Client: What is the target, and where does the binder sit?

Consultant: It is a peptidase A2 domain-containing protein from an Elusimicrobia bacterium. The site spans strands and loops that mix hydrophobic and charged side chains. All structures and outcomes here are computed from modelled interfaces, not measured.

Client: Here is the target: MNKIQFPYKRYPGAPGAPPTCRPVIPVTLFAGKGVAEFHALIDSGADPCTFPGLVAKDLGFKIEKGERRLFSGIGDSVMAYRHTTLITVAKIRLAVEVYYSHQWDDMPFGLLGQEGFFSRFSVHFDYKKKLVHLSRYSL

And the starting nanobody, numbered sequentially along its chain: QWQLVESGGGLVQAGGSLRLSCTASGFALVRYNVGWYRQTAGNEREWVAFISTSGYTDYADSVKGRFTISRDNAKNTVYLQMNSLKPEDTAVYYCAASSMELRRRSWGQGTPVTVSS

Structure prediction before any mutation:
């Protein structure tokens, strides 16, 4: 069993707020012959994996071709589009159903959620050391 | 003071047009996604349109082809051009500015639109 670790990444806060540290890790996305390097937050509070629509532009496809889904939150709605995407995390390759939206284009990272990511990795968040550890489920 | 103010609502006959404005004060609207929503009495707010920070737009199916969202950064304003209005478009229209990165959201107070048959 290979164990993988990543440092937390530091992000500036809003003006007047302190910076935050989050378990954001580098990822590579593949669709057809397209490749995009990006980052993703490991987010146990997210159900699907999601990425900004601009990432799909780098991958060479229009998001609107995927299955449309309206996500509703507290007082807002996000229209997103589903595409099967290959995501590589530290040389480990996952076929994942990813939702893309241009309403997320201001995000510097996507989300790795319960469906597709947490189903395949045991995750240990060590905020004191600012490290996140990943262990791939065997068998 | 962080504020959004909608304007341009009113009474219009079916088939007519209105342009709604959403003007921000206290912050730069260009850094935010801006959405238009509408609400009728007794119902939840319905998403109508958005414009992203990157300039991409999308529309609810019920308004696609009739409504156009646009942004004028020099005026710190987002517009909703509503053409070929129908009585079903009658609602209070709200704009919302949001940043997913900053986890910030601001709503306007709303502007009523009435479309008579």

Tighter or looser binding after T53R+Y56E+L102M?

Consultant: Far looser, by prediction, with no reliable pose. Binder Y56 in CDR2 originally rests against target L54 and H102, while T53 and L102 only graze the target. Trading that ring for a charge may hurt, but the mutations cannot be separated.

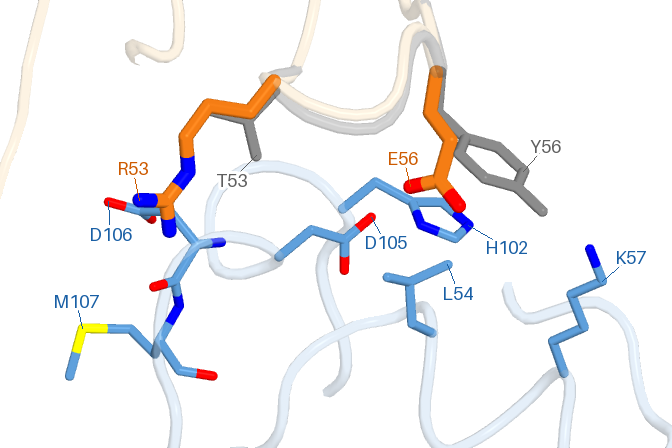
Y56E and T53R overlaid on the earlier pose near target L54, H102, D105 and D106, with old side chains gray, new ones orange and target residues blue. Dashes in these pictures mark polar contacts in a single prediction; the text goes by what most predictions agree on, which may be fewer bonds.

Client: Does T53L improve complementarity?

Consultant: No, predicted binding is about unchanged. Leucine leans on target D106, which threonine only brushes, but binder S54 stops packing against target D105, perhaps cancelling the gain. The starting design remains the incumbent.

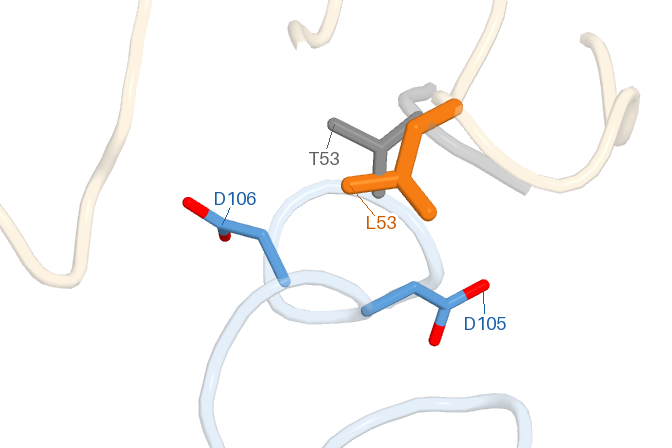
T53L beside target D105 and D106.

Client: Is the T53I+M100F+E101F variant worse at binding than the incumbent?

Consultant: No, it's predicted to be better, and becomes the incumbent. Binder I53 settles against target D105 and D106. In CDR3, F100 keeps methionine's contacts with target W104 and M107 and adds V78 and Q103. E101F removes a negative charge beside target D106 and spreads a ring across Y11, P12, M107, P108 and F109. Covering that hydrophobic patch probably helps, though the credit is shared.

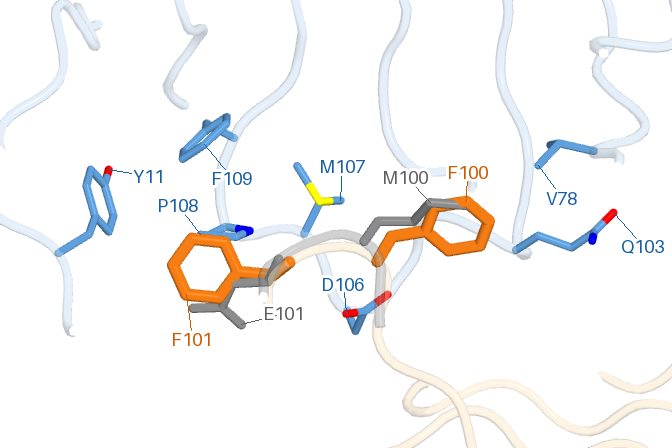
M100F and E101F among target Y11, V78, M107, P108 and F109.

Client: Tighter or looser after N33R+F100L?

Consultant: Looser, in the prediction. In CDR1, N33R exchanges hydrogen bonds to target D106 and the Q103 backbone for a salt bridge with D76. Binder L100 no longer reaches target V78 or Q103. The new charge pair apparently cannot repay those losses.

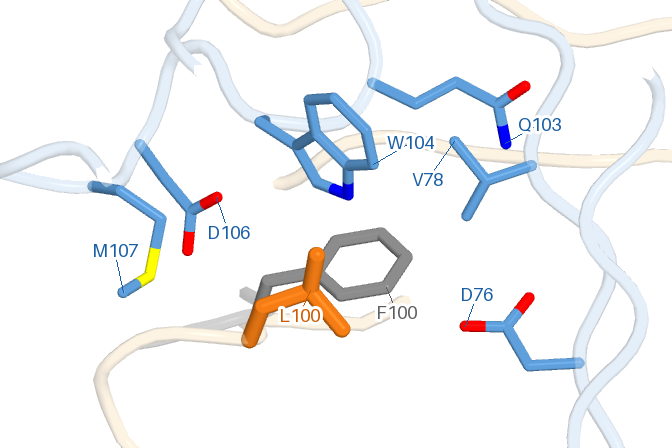
F100L near target V78, Q103, W104 and M107.

Client: Does R31H+R105N improve the fit?

Consultant: No, predicted binding worsens sharply. Binder R105 gives up its salt bridge with target D76, and the pose shifts. Binder R31 has only a glancing contact with target D106 to lose, so the missing bridge seems the likelier cause.

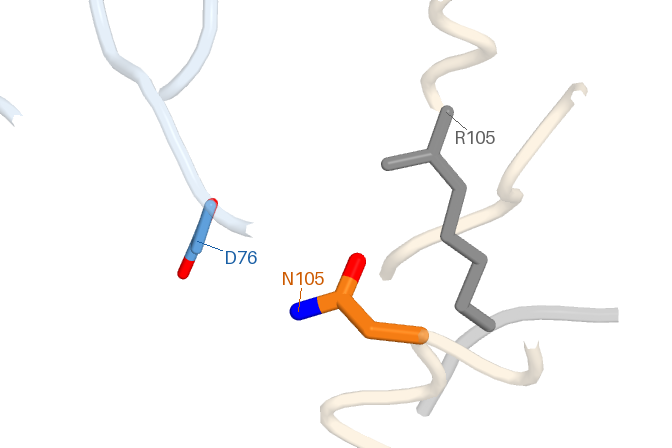
R105N beside target D76.

Client: Is S52L+F101P+R105T worse than the incumbent?

Consultant: Yes, predicted to be far worse, with no dependable pose. The mutations remove binder S52's hydroxyl, which bonds to target D105, and binder R105's charge, which pairs with target D76. Proline also lacks both F101's ring and a backbone NH. Any of these could matter.

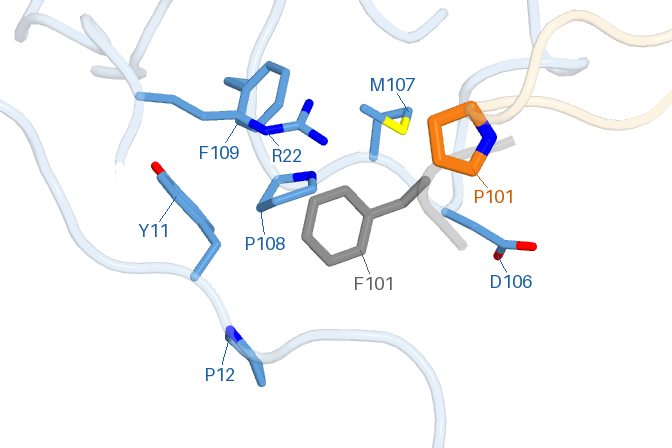
F101P near target Y11, D106, P108 and F109.

Client: Tighter or looser after Y56T+R104L?

Consultant: Looser, as modelled. Binder T56 still meets target H102 but loses tyrosine's hydrogen bond and packing with target E64, presumably for lack of reach. R104L swaps a faint touch on target P15 for packing against A14, apparently too little to compensate.

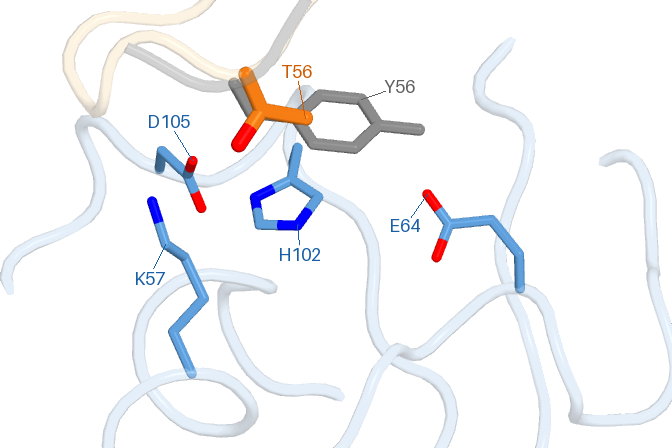
Y56T near target E64 and H102.

Client: Does S99H+F100L improve complementarity?

Consultant: No, computed binding is much worse. Binder H99 keeps serine's hydrogen bond to target D106, but leucine lets go of target V78, Q103 and M107, holding on to W104. Both variants with F100L suffer, suggesting that the broad ring matters, though neither isolates it.

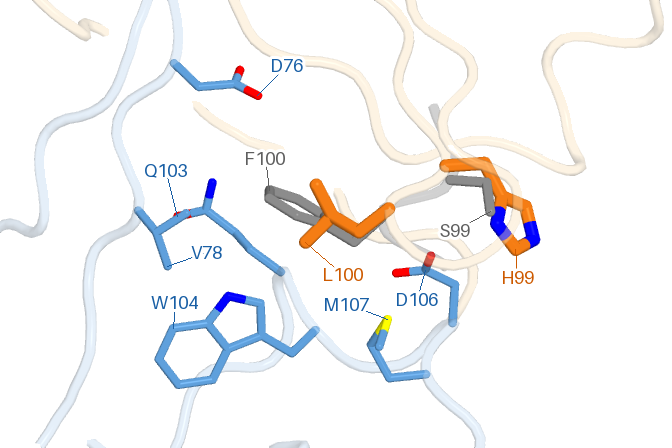
S99H and F100L near target V78, W104, D106 and M107.

Client: Is S52H+Y56S worse at binding than the incumbent?

Consultant: Yes, far worse in the prediction, and no clear pose emerges. In the incumbent, S52 lies against target H102 and D105, and Y56 against target H102 and E64. Histidine may crowd the first spot while serine leaves the second underfilled.

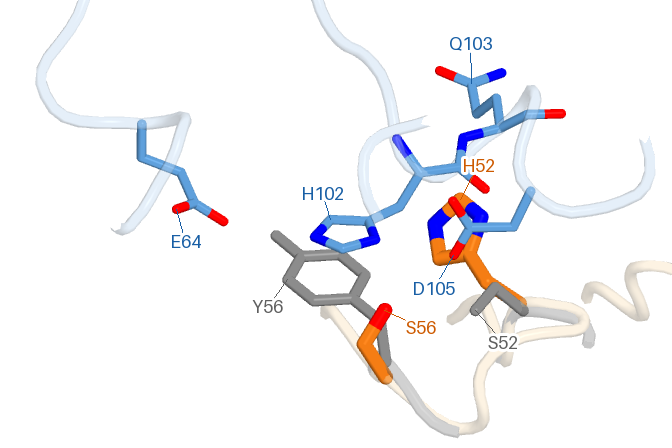
S52H and Y56S overlaid on the earlier pose near target E64, H102 and D105.

Client: Tighter or looser after N33R+S99Y?

Consultant: Much looser is the expectation, without a trustworthy pose. Binder N33 and S99 both hydrogen-bond to target D106, and N33 also to the target's Q103 backbone. Two bulky replacements may not fit this compact polar network.

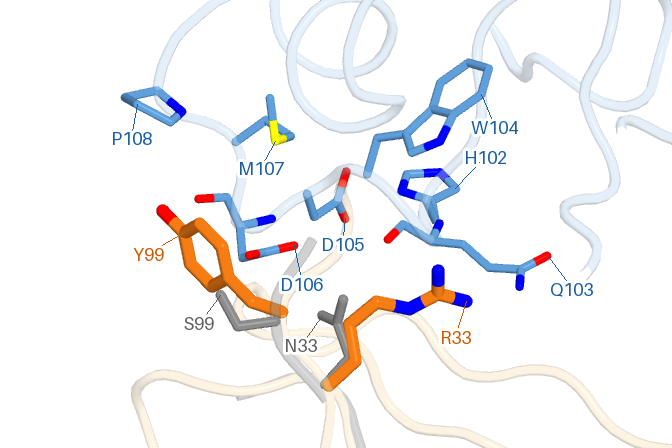
N33R and S99Y overlaid on the earlier pose near target Q103 and D106.

Client: Does F100M+F101A improve the fit?

Consultant: No, predicted binding falls steeply. Both positions keep their backbone hydrogen bonds to target D106, but methionine misses target V78 and Q103, and alanine abandons the patch around Y11 and F109. Backbone bonds seem insufficient without the rings.

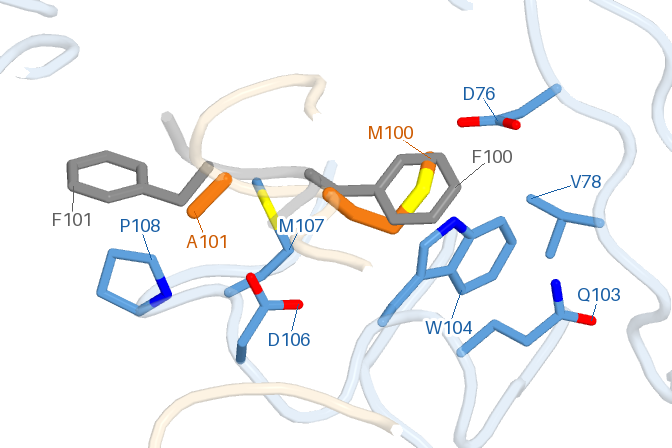
F100M and F101A near target V78, Q103, D106 and P108.

Client: Is the I53D variant worse than the incumbent?

Consultant: Yes, computed to be far worse, with no convincing pose. Isoleucine lies against target D105 and D106, so aspartate would put a negative charge beside two others. Repulsion is the likely explanation.

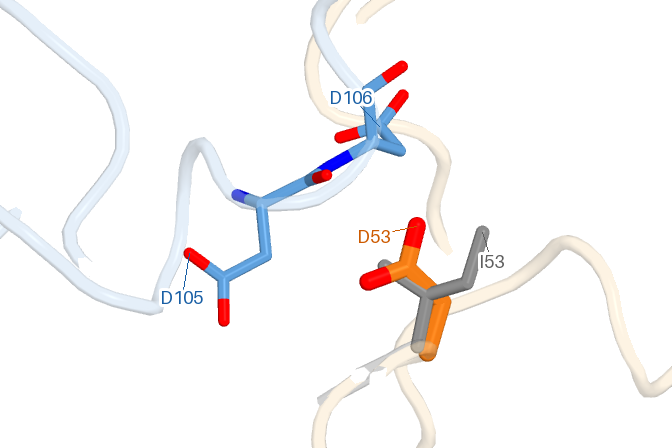
I53D overlaid on the earlier pose beside target D105 and D106.

Client: Tighter or looser after S54T+S98G?

Consultant: Tighter, by prediction, and both mutations carry forward. Like serine, binder T54 touches target L54 and hydrogen-bonds to D105, while binder position 98 has no stable contact before or after. Framework W47 gains packing against target S77 and M79, but binder N33 and S52 lose hydrogen bonds to target D106 and D105. The contacts don't clearly explain the gain.

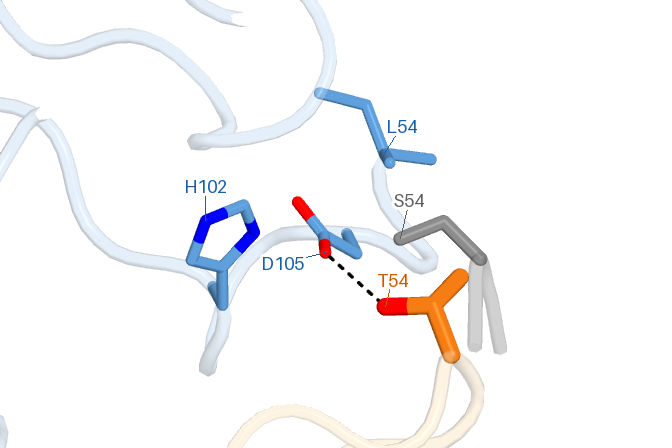
S54T near target L54, H102 and D105.

Client: Does F101H+R104I improve complementarity?

Consultant: No, modelled binding worsens greatly. Binder H101 retains target M107, P108 and F109 but loses Y11, and both it and binder F100 lose their backbone bonds to target D106. R104I forfeits only a graze of target P15, so the more polar ring is the likelier culprit.

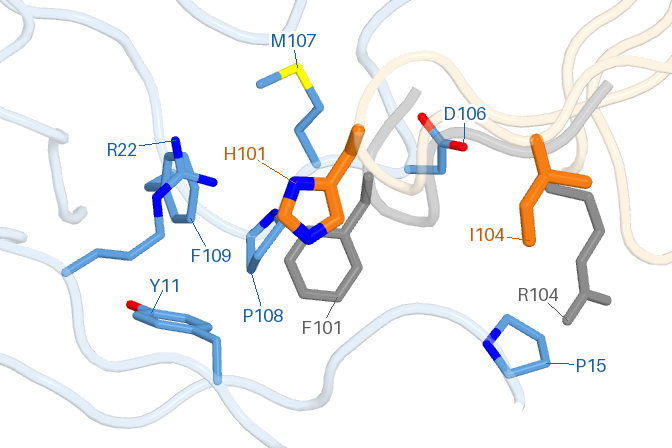
F101H and R104I near target Y11, P15, D106 and F109.

Client: Is R105K worse at binding than the incumbent?

Consultant: No, they're predicted to be comparable, and arginine stays. Lysine loses some packing but preserves the salt bridge to target D76 and the hydrogen bond to the G75 backbone. Positive charge seems to matter more than exact shape here.

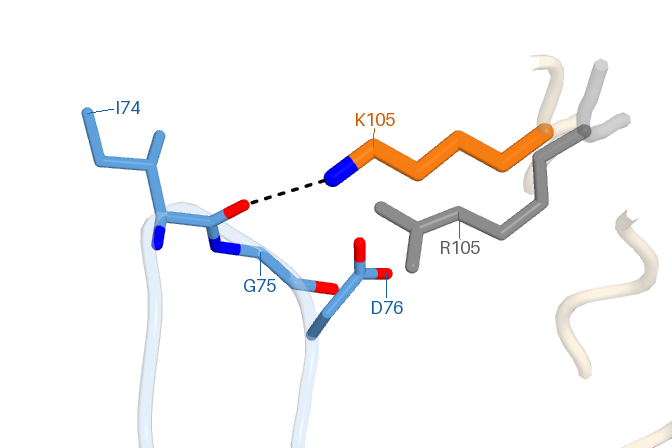
R105K beside target G75 and D76.

Client: Tighter or looser after D58N?

Consultant: Far looser, as computed. Asparagine keeps the hydrogen bond to target Y81 but cannot form aspartate's salt bridge with target R68, and some packing elsewhere slips. The side chains are nearly the same size, which points to the charge.

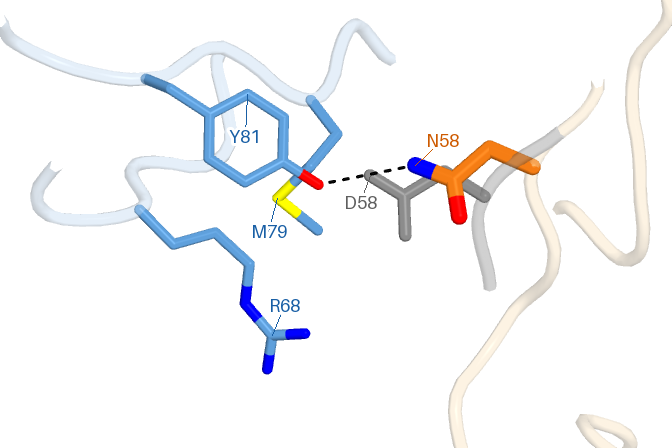
D58N near target R68, M79 and Y81.

Client: Does F50Y improve the fit?

Consultant: Yes, predicted binding improves, and this variant becomes the incumbent. The ring stays against target Q103 but leaves H102, while binder T54 gains packing against target D105. No hydrogen bond from the new hydroxyl to the target appears, so the reason is uncertain.

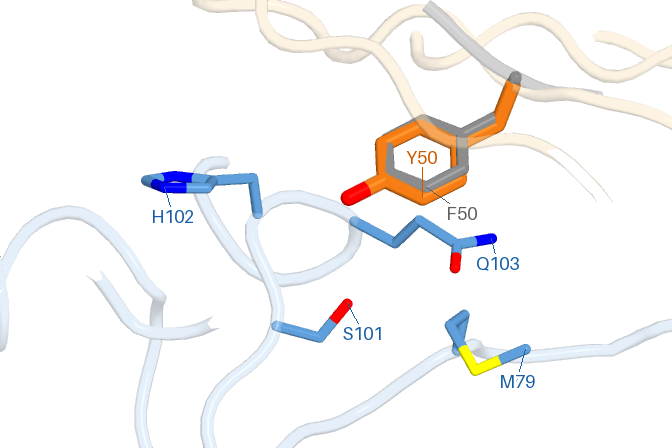
F50Y near target M79, H102 and Q103.

Client: Which design is best overall?

Consultant: The one carrying F50Y+T53I+S54T+S98G+M100F+E101F. It is predicted to bind far better than the start, with a confidently modelled interface.

Its sequence: QWQLVESGGGLVQAGGSLRLSCTASGFALVRYNVGWYRQTAGNEREWVAYISITGYTDYADSVKGRFTISRDNAKNTVYLQMNSLKPEDTAVYYCAAGSFFLRRRSWGQGTPVTVSS

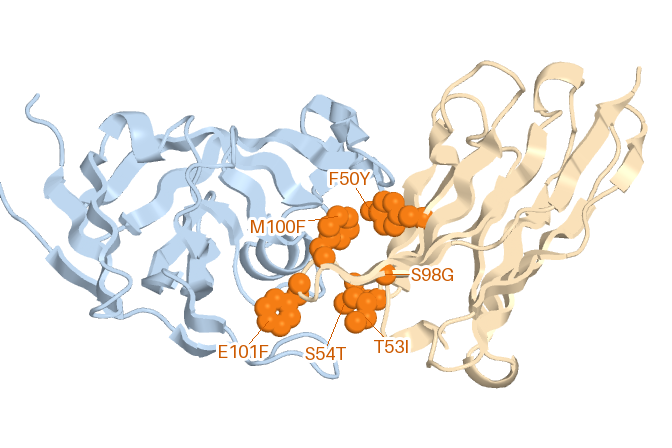
The final complex, with the target pale blue, the binder pale orange and the side chains that differ from the start as orange spheres.

Client: So what does this target want from a binder?

Consultant: The predictions favor large hydrophobic rings at binder positions 100 and 101, the first against target V78, Q103 and W104, the second over Y11, P12 and M107 to F109, with both backbones bonded to target D106. They also favor matched charges: an acid at binder 58 for target R68, and arginine or lysine at binder 105 near target D76.

In CDR2, they favor tyrosines at 50 and 56, an uncharged residue such as isoleucine at 53, and a small hydroxyl side chain at 54 for target D105. Compact polar residues appear to suit binder 33, 52 and 99, though much of this evidence comes from combined mutations. They argue against bulk at those three positions, smaller or more polar replacements for the CDR3 rings, neutralizing binder 58 or 105, and placing an acid beside target D105 and D106.